Client: The target is an Arc-like DNA binding domain-containing protein: MAGKKSFVLRIDPRDYAALEKWAADEFRSVNGQLEWILNKALKEAGRKRASSDSGDSTSDVSDTDE

The starting antibody Fv, numbered sequentially along its heavy (HC) and light (LC) chains, is: VH: QITLKESGPTLVKPTQTLTLTCTVSGFSLTSNLVHWIRQPPGKALEWLGVIDPKGNIRYNAAFMSRLTITKDNSKNQVVLTMNNMDPVDTATYYCARQEGDSSILDYWGQGTLVTVSS VL: DIQMTQSPSSLSASVGDRVTITCKASQDIYIFLAWYQQKPGKAPKLLIYDADYRATGVPDRFSGSGYGTDFTFTISSLQPEDIATYFCQQYDRLPFTFGQGTKLEIK

Folding the sequences together gives this model.
């Protein structure tokens, strides 16, 4: 599948176990749970990327006001 | 090659129990989730439930009192049972795969139309 | 549950036209939205996931955009084989919920 970057994440086994449990409770893969966490954290930090089809707007943060 | 196929009765009388089998090929039920979804004629799709690799299940609250999902990993089968069928339950029933590394439903069966009438 | 409101319900366009369909979520779903194509009597086919990624083998004329609650699906140049119903689906949380669909016809 083209379009997504992959990398190796090494974390404390206790954190991995907690992440696995969280993902299972939400019926997500561990990868899917990490993507959810990252999207939320990036939005809260004002760092969420613009949609590639929304043009070159630098006001993407305003599209995520909820 | 990844396939899912729904099989079971196409005509059910009101109050009867529907049992549908989803037979999968090209992936393992020990590493993939299978969802059940239905589409009443002319209406939006409705999610019914999911079973994960470990056998944990989540049902849609609107249907949970009437649903049972089970699986047999060695037979590549996921079974949906829905009690107390009513004409409003007439729909095309689908099973769909969620790959264990994703959150999306990337492969669906072709569906089976189940008609509930007297 | 997250309500998915899709518009329009039906659309008629000519070959070569740009077609735009929108989907609104009742709550923030971030990027966790898919678009499907469904032809009569066939399984839904995944076209777009995570709001703007094309699934394998999907032609470039299909694209998606959006974040949060407002999402857009676009066919840049309509082809005759694109006659189908298109619908969105959120997968931010269970239960998965679906737009009611947009029936696309060629004039």
């Amino acid at each position: 599948m083209a379009g997504k970057k992959s990398f190796v994440l090494r974390i404390d086994p206790r954190d991995y176990a907690a992440l696995e449990k969280w993902a299972a409770d939400e019926f997500r893969s561990v990868n899917g749970q990490l993507e959810w966490i990252l999207n939320k954290a990036l939005k809260e930090a004002g760092r969420k990327r613009a949609s590639s089809d929304s043009g070159d707007s630098t006001s993407d943060v305003s599209d995520t006001d909820e | 090659q990844i396939t899912l196929k729904e099989s079971g009765p196409t005509l059910v009388k009101p109050t009867q129990t529907l049992t549908l089998t989803c037979t999968v090929s090209g992936f393992s039920l020990t590493s993939n989730l299978v969802h059940w979804i239905r589409q009443p004629p002319g209406k939006a799709l409705e999610w019914l439930g999911v079973i994960d690799p470990k056998g944990n299940i989540r049902y849609n609250a609107a249907f949970m009192s009437r649903l049972t999902i089970t699986k047999d990993n060695s037979k590549n089968q996921v079974v949906l049972t829905m009690n107390n069928m009513d004409p409003v339950d007439t729909a095309t029933y689908y099973c769909a795969r969620q790959e264990g590394d994703s959150s999306i439903l990337d492969y669906w069966g072709q569906g089976t139309l189940v008609t509930v009438s007297s | 549950d997250i309500q998915m409101t899709q518009s329009p319900s039906s659309l008629s366009a000519s070959v070569g036209d740009r077609v735009t369909i929108t989907c609104k979520a009742s709550q923030d779903i971030y990027i966790f939205l898919a678009w499907y194509q469904q032809k009569p009597g066939k399984a839904p086919k995944l076209l777009i996931y995570d709001a703007d990624y094309r699934a394998t083998g999907v032609p470039d004329r299909f694209s998606g955009s959006g974040y949060g609650t407002d999402f857009t699906f676009t066919i840049s140049s309509l082809q005759p084989e694109d006659i189908a119903t298109y619908f969105c689906q959120q997968y931010d949380r269970l239960p998965f919920t679906f737009g009611q669909g947009t029936k696309l016809e060629i004039k």

Consultant: All structures and binding changes here are computed predictions, unconfirmed by measurement.

Client: HC Leu33, in CDR-H1, rests against target Phe27. What does HC Leu33→Asn do?

Consultant: Computed binding goes up, and this variant becomes the incumbent. The asparagine hydrogen-bonds to the backbone of target Phe27, the pose shifts, and the HC Asp101 backbone bonds to target Asn31. An amide probably suits this target loop because it can engage backbone groups, as leucine's side chain cannot.

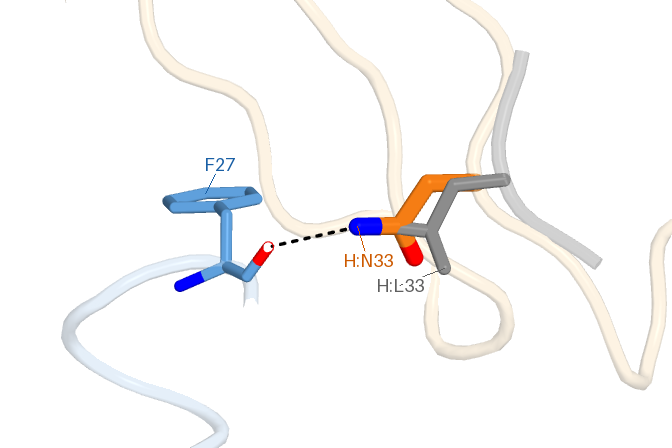
HC Leu33→Asn beside target Phe27, with the old side chain gray, the new one orange and the target blue. These views use one predicted model apiece and draw its polar contacts as dashes; the text goes by what most predictions agree on, which may be fewer bonds.

Client: HC Asn56 also contacts target Phe27, while LC Tyr53 lies against target Gly3 and Lys4. What about HC Asn56→Ile with LC Tyr53→Ser?

Consultant: The pair ranks worse than the incumbent. In a shifted pose, isoleucine only grazes target Phe27 and serine has no stable contact. Lost packing at either site could be responsible.

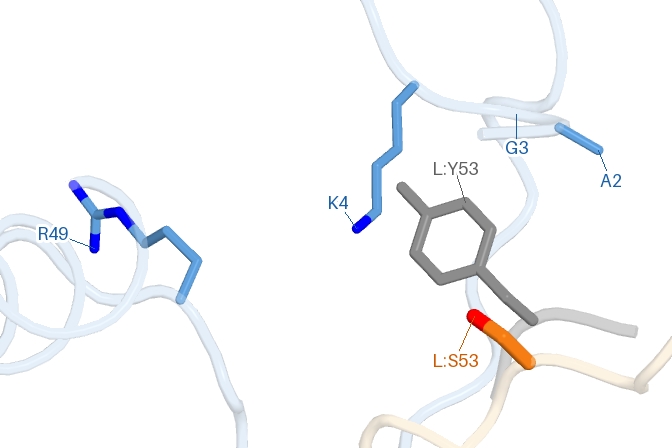
LC Tyr53→Ser with target Ala2, Gly3, Lys4 and Arg49.

Client: And HC Val50→Thr with LC Tyr30→Phe? The valine touches target Phe27, and the tyrosine lies along target Lys40 and Lys43.

Consultant: Computed binding goes down sharply. No reliable pose emerges, so contacts cannot tell us whether added polarity beside the target's ring or the missing tyrosine hydroxyl matters more.

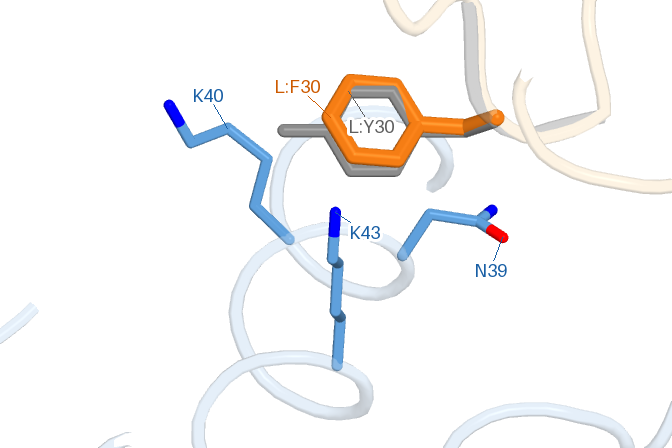
LC Tyr30→Phe, laid onto the earlier pose, with target Asn39, Lys40 and Lys43.

Client: LC Phe32, in CDR-L1, sits against Trp36 and Asn39 on a target helix. How does LC Phe32→Thr fare?

Consultant: It is a poorer predicted binder. Threonine hardly reaches target Trp36, and the antibody shifts, gaining hydrogen bonds to target Arg28 and Ser29 but losing contacts that include the salt bridge from LC Asp28 to target Lys43. Threonine seems too small to cover this helical surface.

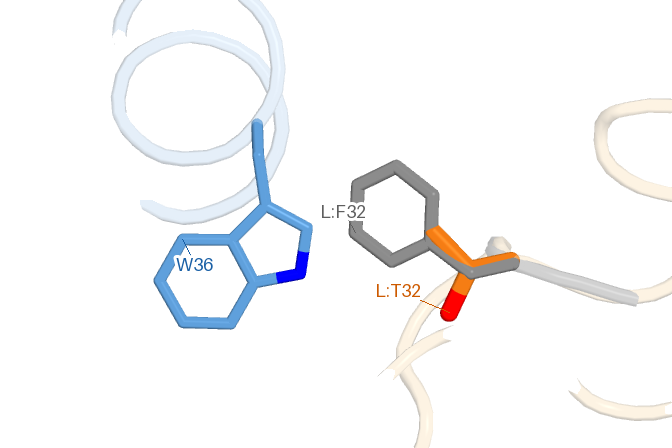
LC Phe32→Thr beside target Trp36, with the old binder laid onto the new pose.

Client: Framework residue LC Tyr49 touches target Met1, whereas LC Ala51 has no regular partner. What of LC Tyr49→Met plus LC Ala51→Gln?

Consultant: Together they are expected to hurt. Neither new residue holds a contact, and as the pose moves, LC Tyr53 leaves target Gly3 and HC Asp101 loses its backbone bond to target Ser29. The tyrosine may help position the target's N-terminus, but its role is not isolated.

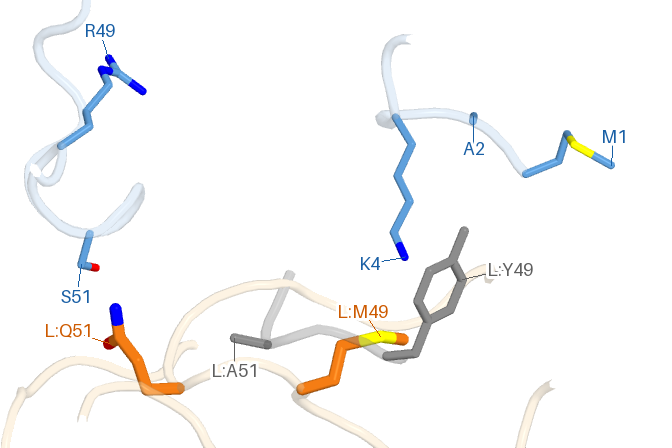
LC Tyr49→Met and LC Ala51→Gln with target Met1, Ala2, Lys4, Arg49 and Ser51.

Client: HC Val50 and HC Asp52 both border target Phe27 from CDR-H2. What happens with HC Val50→Tyr and HC Asp52→Leu?

Consultant: This variant scores far below the incumbent, and its placement on the target is uncertain. Extra bulk might crowd the space for the target's ring, though there are no dependable contacts to confirm that.

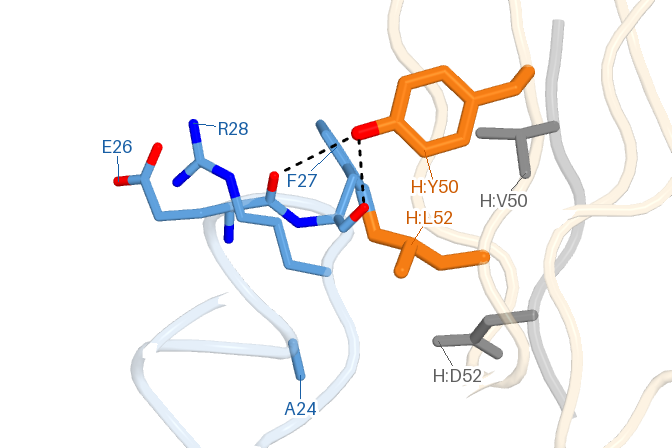
HC Val50→Tyr and HC Asp52→Leu with target Ala24, Glu26, Phe27 and Arg28.

Client: HC Ser103, in CDR-H3, brushes target Phe27 and Arg28, and LC Asp52 forms a salt bridge with target Arg49. How about HC Ser103→Asp with LC Asp52→Thr?

Consultant: Computed binding goes up greatly, and both replacements join the incumbent. HC Asp103 fits against target Arg28 and Ser29, hydrogen-bonding to that serine's backbone and side chain. LC Thr52 gives up the salt bridge and only skims target Arg49, while LC Asp28 gains packing against target Lys43. A short carboxylate fitting the target loop is the likelier explanation, although the two changes arrive together.

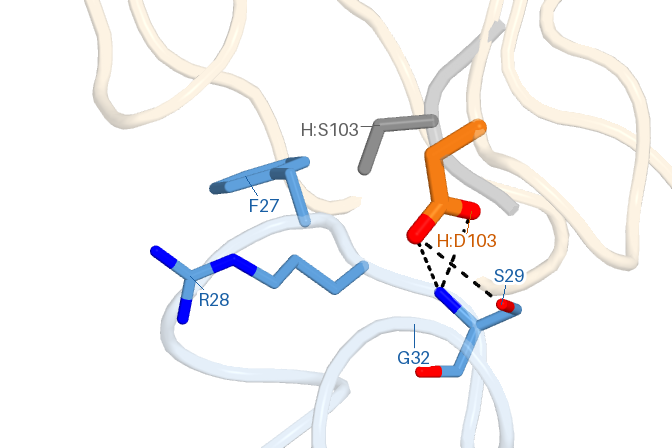
HC Ser103→Asp with target Phe27, Arg28, Ser29 and Gly32.

Client: HC Arg58 bonds to the backbone of target Asp25 and leans on target Phe27. What if HC Arg58→Met accompanies HC Asp103→Gln, replacing that partner of target Ser29?

Consultant: The variant ranks far worse. Methionine still meets target Phe27 and glutamine meets target Arg28, but both positions lose their hydrogen bonds. Packing alone apparently cannot compensate, though the cost cannot be divided between them.

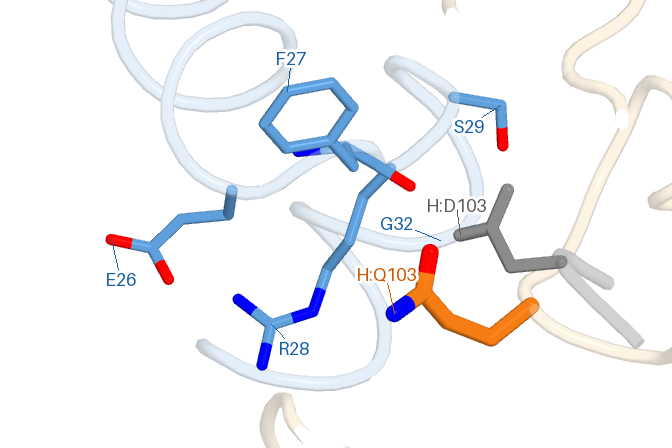
HC Asp103→Gln with target Glu26, Phe27, Arg28, Ser29 and Gly32.

Client: HC Gly100 makes only glancing contact with target Ser29. What does HC Gly100→Leu bring?

Consultant: Computed binding goes down. Leucine adds no real contact, and the pose shifts, breaking the bonds from HC Asn33 to target Phe27 and from HC Asp101 to target Ser29, despite new light-chain contacts with the helix. Glycine may permit a CDR-H3 shape that leucine disfavors.

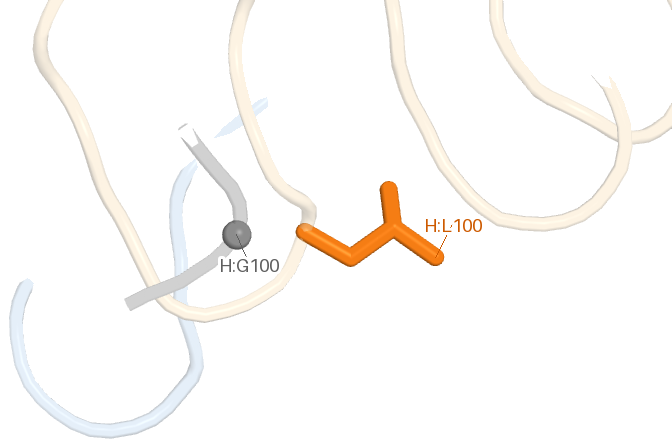
HC Gly100→Leu, with no target residue near enough to draw.

Client: LC Tyr30 now covers target Asn39, Lys40 and Lys43, and LC Phe32 covers target Glu35, Trp36 and Asn39. What about LC Tyr30→Met with LC Phe32→Tyr?

Consultant: It ranks about level, so the incumbent stays. Methionine keeps its position's partners and adds target Trp36, while the new tyrosine lies against that tryptophan and hydrogen-bonds to its backbone and to target Asn39. Both seem large enough to cover the helix, but losses elsewhere, including LC Asp28 packing against target Lys43, may offset the gains.

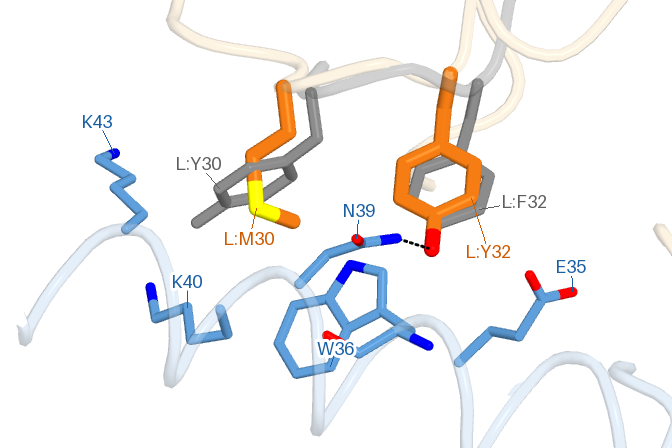
LC Tyr30→Met and LC Phe32→Tyr with target Glu35, Trp36, Asn39, Lys40 and Lys43.

Client: And LC Phe32→Asn alone, at that same patch of target Glu35, Trp36 and Asn39?

Consultant: That is a much poorer predicted binder. Asparagine makes no lasting contact, the antibody moves, and heavy-chain bonds to target Phe27 and Ser29 are lost. As with threonine, removing the ring appears to unsettle the wider interface.

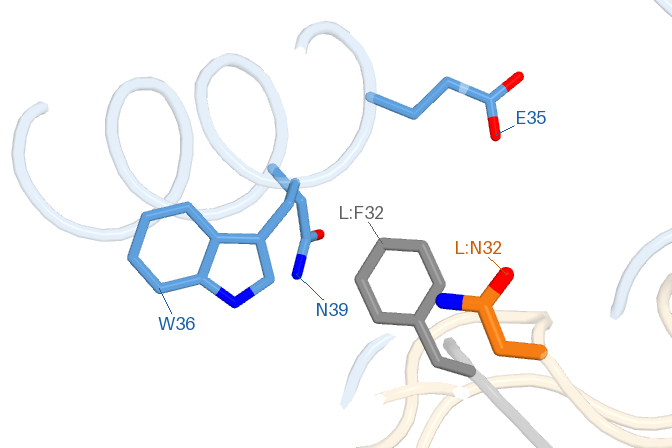
LC Phe32→Asn with target Glu35, Trp36 and Asn39.

Client: HC Asp103 contacts target Arg28 and hydrogen-bonds to target Ser29. How does HC Asp103→Glu compare?

Consultant: It scores far below the incumbent. Glutamate keeps the charge and the bonds to target Ser29, and touches target Arg28 and Gly32. Its packing against target Ser29 is lost, as is that of HC Asp101 against target Asn31. These contacts hardly explain so large a drop; perhaps the longer side chain fits only with strain.

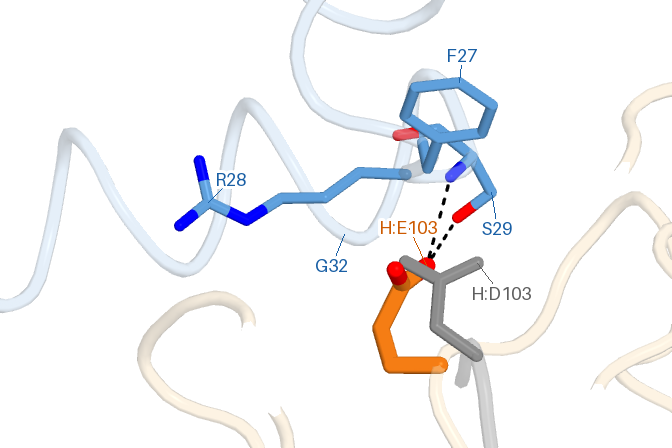
HC Asp103→Glu with target Phe27, Arg28, Ser29 and Gly32.

Client: Neither HC Ile104 nor LC Phe96, both in the third CDRs, consistently touches the target. What follows from HC Ile104→Val with LC Phe96→Trp?

Consultant: The combination is expected to hurt. Valine remains out of contact, tryptophan just brushes target Phe27, and HC Asp101 loses packing against target Asn31. The cause is unclear, but could involve the fit between the antibody's chains.

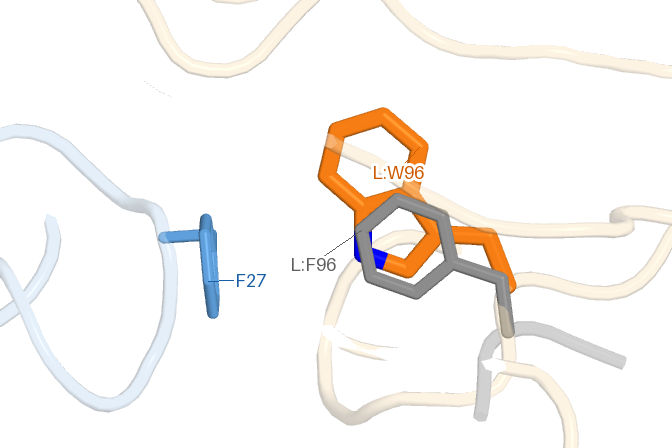
LC Phe96→Trp beside target Phe27.

Client: Back at the aspartate that meets target Arg28 and Ser29, what does HC Asp103→Thr do?

Consultant: Computed binding goes down steeply. Threonine only grazes target Arg28 and Gly32 and makes no bond to target Ser29, although the HC Ser102 backbone picks one up. A small hydroxyl side chain seems unable to stand in for the carboxylate.

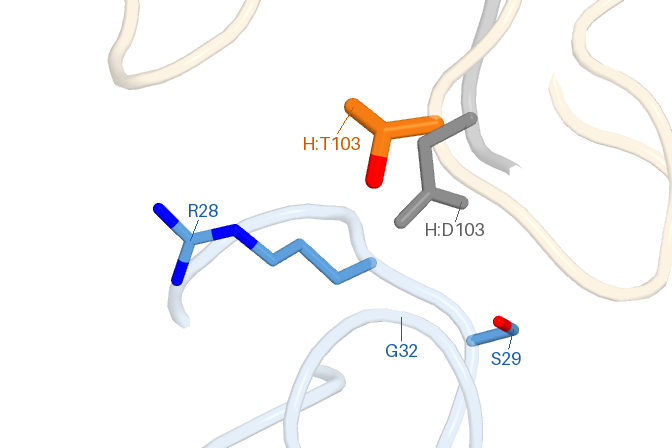
HC Asp103→Thr with target Arg28, Ser29 and Gly32.

Client: HC Asn33 bonds to the backbone of target Phe27, a residue HC Ile57 scarcely reaches. What about HC Asn33→Phe with HC Ile57→Lys?

Consultant: Computed binding is essentially unchanged, and the incumbent is kept. Phenylalanine trades the hydrogen bond for packing against target Phe27 and Arg28, while lysine stays peripheral. Broader aromatic contact may substitute for the bond, though the lysine's effect cannot be separated.

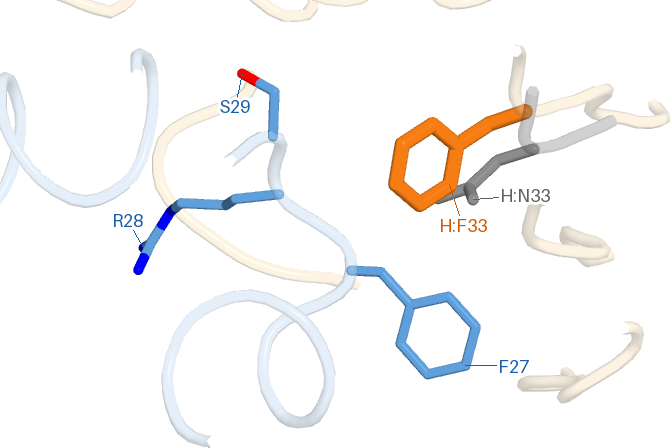
HC Asn33→Phe with target Phe27, Arg28 and Ser29.

Client: LC Tyr30 lies along target Asn39, Lys40 and Lys43, and LC Tyr49 now lightly touches target Lys4. How do LC Tyr30→Lys and LC Tyr49→Lys fare?

Consultant: They rank far worse. LC Lys30 retains target Asn39 and Lys40 but loses target Lys43, and LC Lys49 finds no stable partner. Both put positive charge near target lysines, so repulsion is plausible, alongside the loss of aromatic surface.

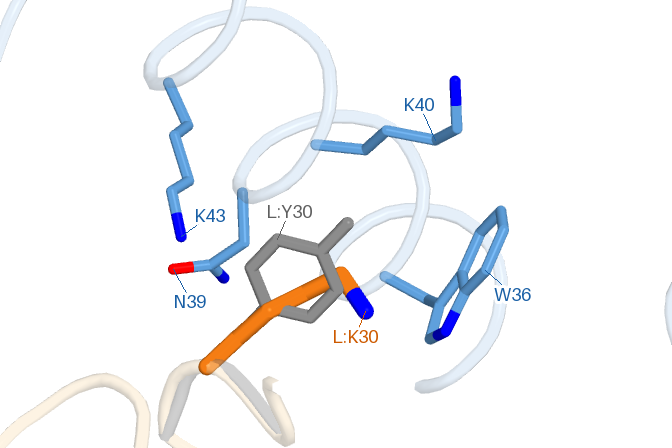
LC Tyr30→Lys with target Trp36, Asn39, Lys40 and Lys43.

Client: Which design is best overall?

Consultant: The incumbent carrying HC Leu33→Asn, HC Ser103→Asp and LC Asp52→Thr. It is a far better predicted binder than the start, with a confidently modelled interface. Its sequence is: VH: QITLKESGPTLVKPTQTLTLTCTVSGFSLTSNNVHWIRQPPGKALEWLGVIDPKGNIRYNAAFMSRLTITKDNSKNQVVLTMNNMDPVDTATYYCARQEGDSDILDYWGQGTLVTVSS VL: DIQMTQSPSSLSASVGDRVTITCKASQDIYIFLAWYQQKPGKAPKLLIYDATYRATGVPDRFSGSGYGTDFTFTISSLQPEDIATYFCQQYDRLPFTFGQGTKLEIK

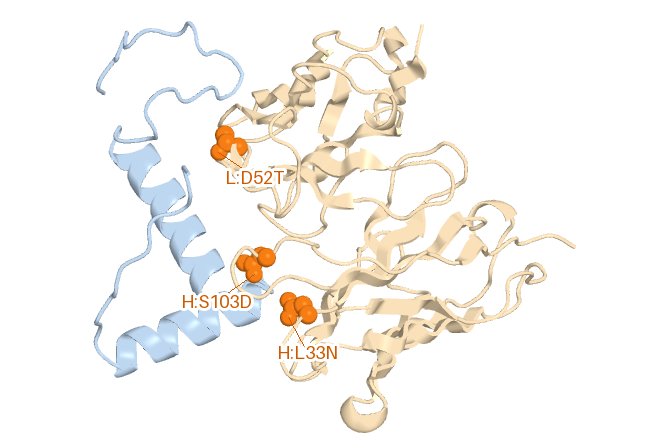
The whole final complex, with the target pale blue, the binder pale orange and side chains that differ from the start as orange spheres.

Client: What does this target want from a binder?

Consultant: The predictions favor a close fit to the target loop from Phe27 to Ser29. Aspartate is preferred at HC 103, where even glutamate falls far short. HC Val50, Asp52, Asn56 and Arg58, with LC Leu94, surround the ring of target Phe27, while HC Asn33 and Gln98 bond to its backbone. Phenylalanine may also serve at HC 33.

On the target helix from Glu35 to Lys43, they favor an aromatic ring at LC 32 and a large uncharged residue at LC 30, although the latter is judged only from paired replacements, and the pair containing phenylalanine there ranks far worse. Acidic LC Asp28 and Asp50 complement target Lys43 and Lys4.

They argue against small polar residues at LC 32 and leucine in place of HC Gly100 and, less directly, against remodelling the pocket around target Phe27 or placing lysines opposite the target's own.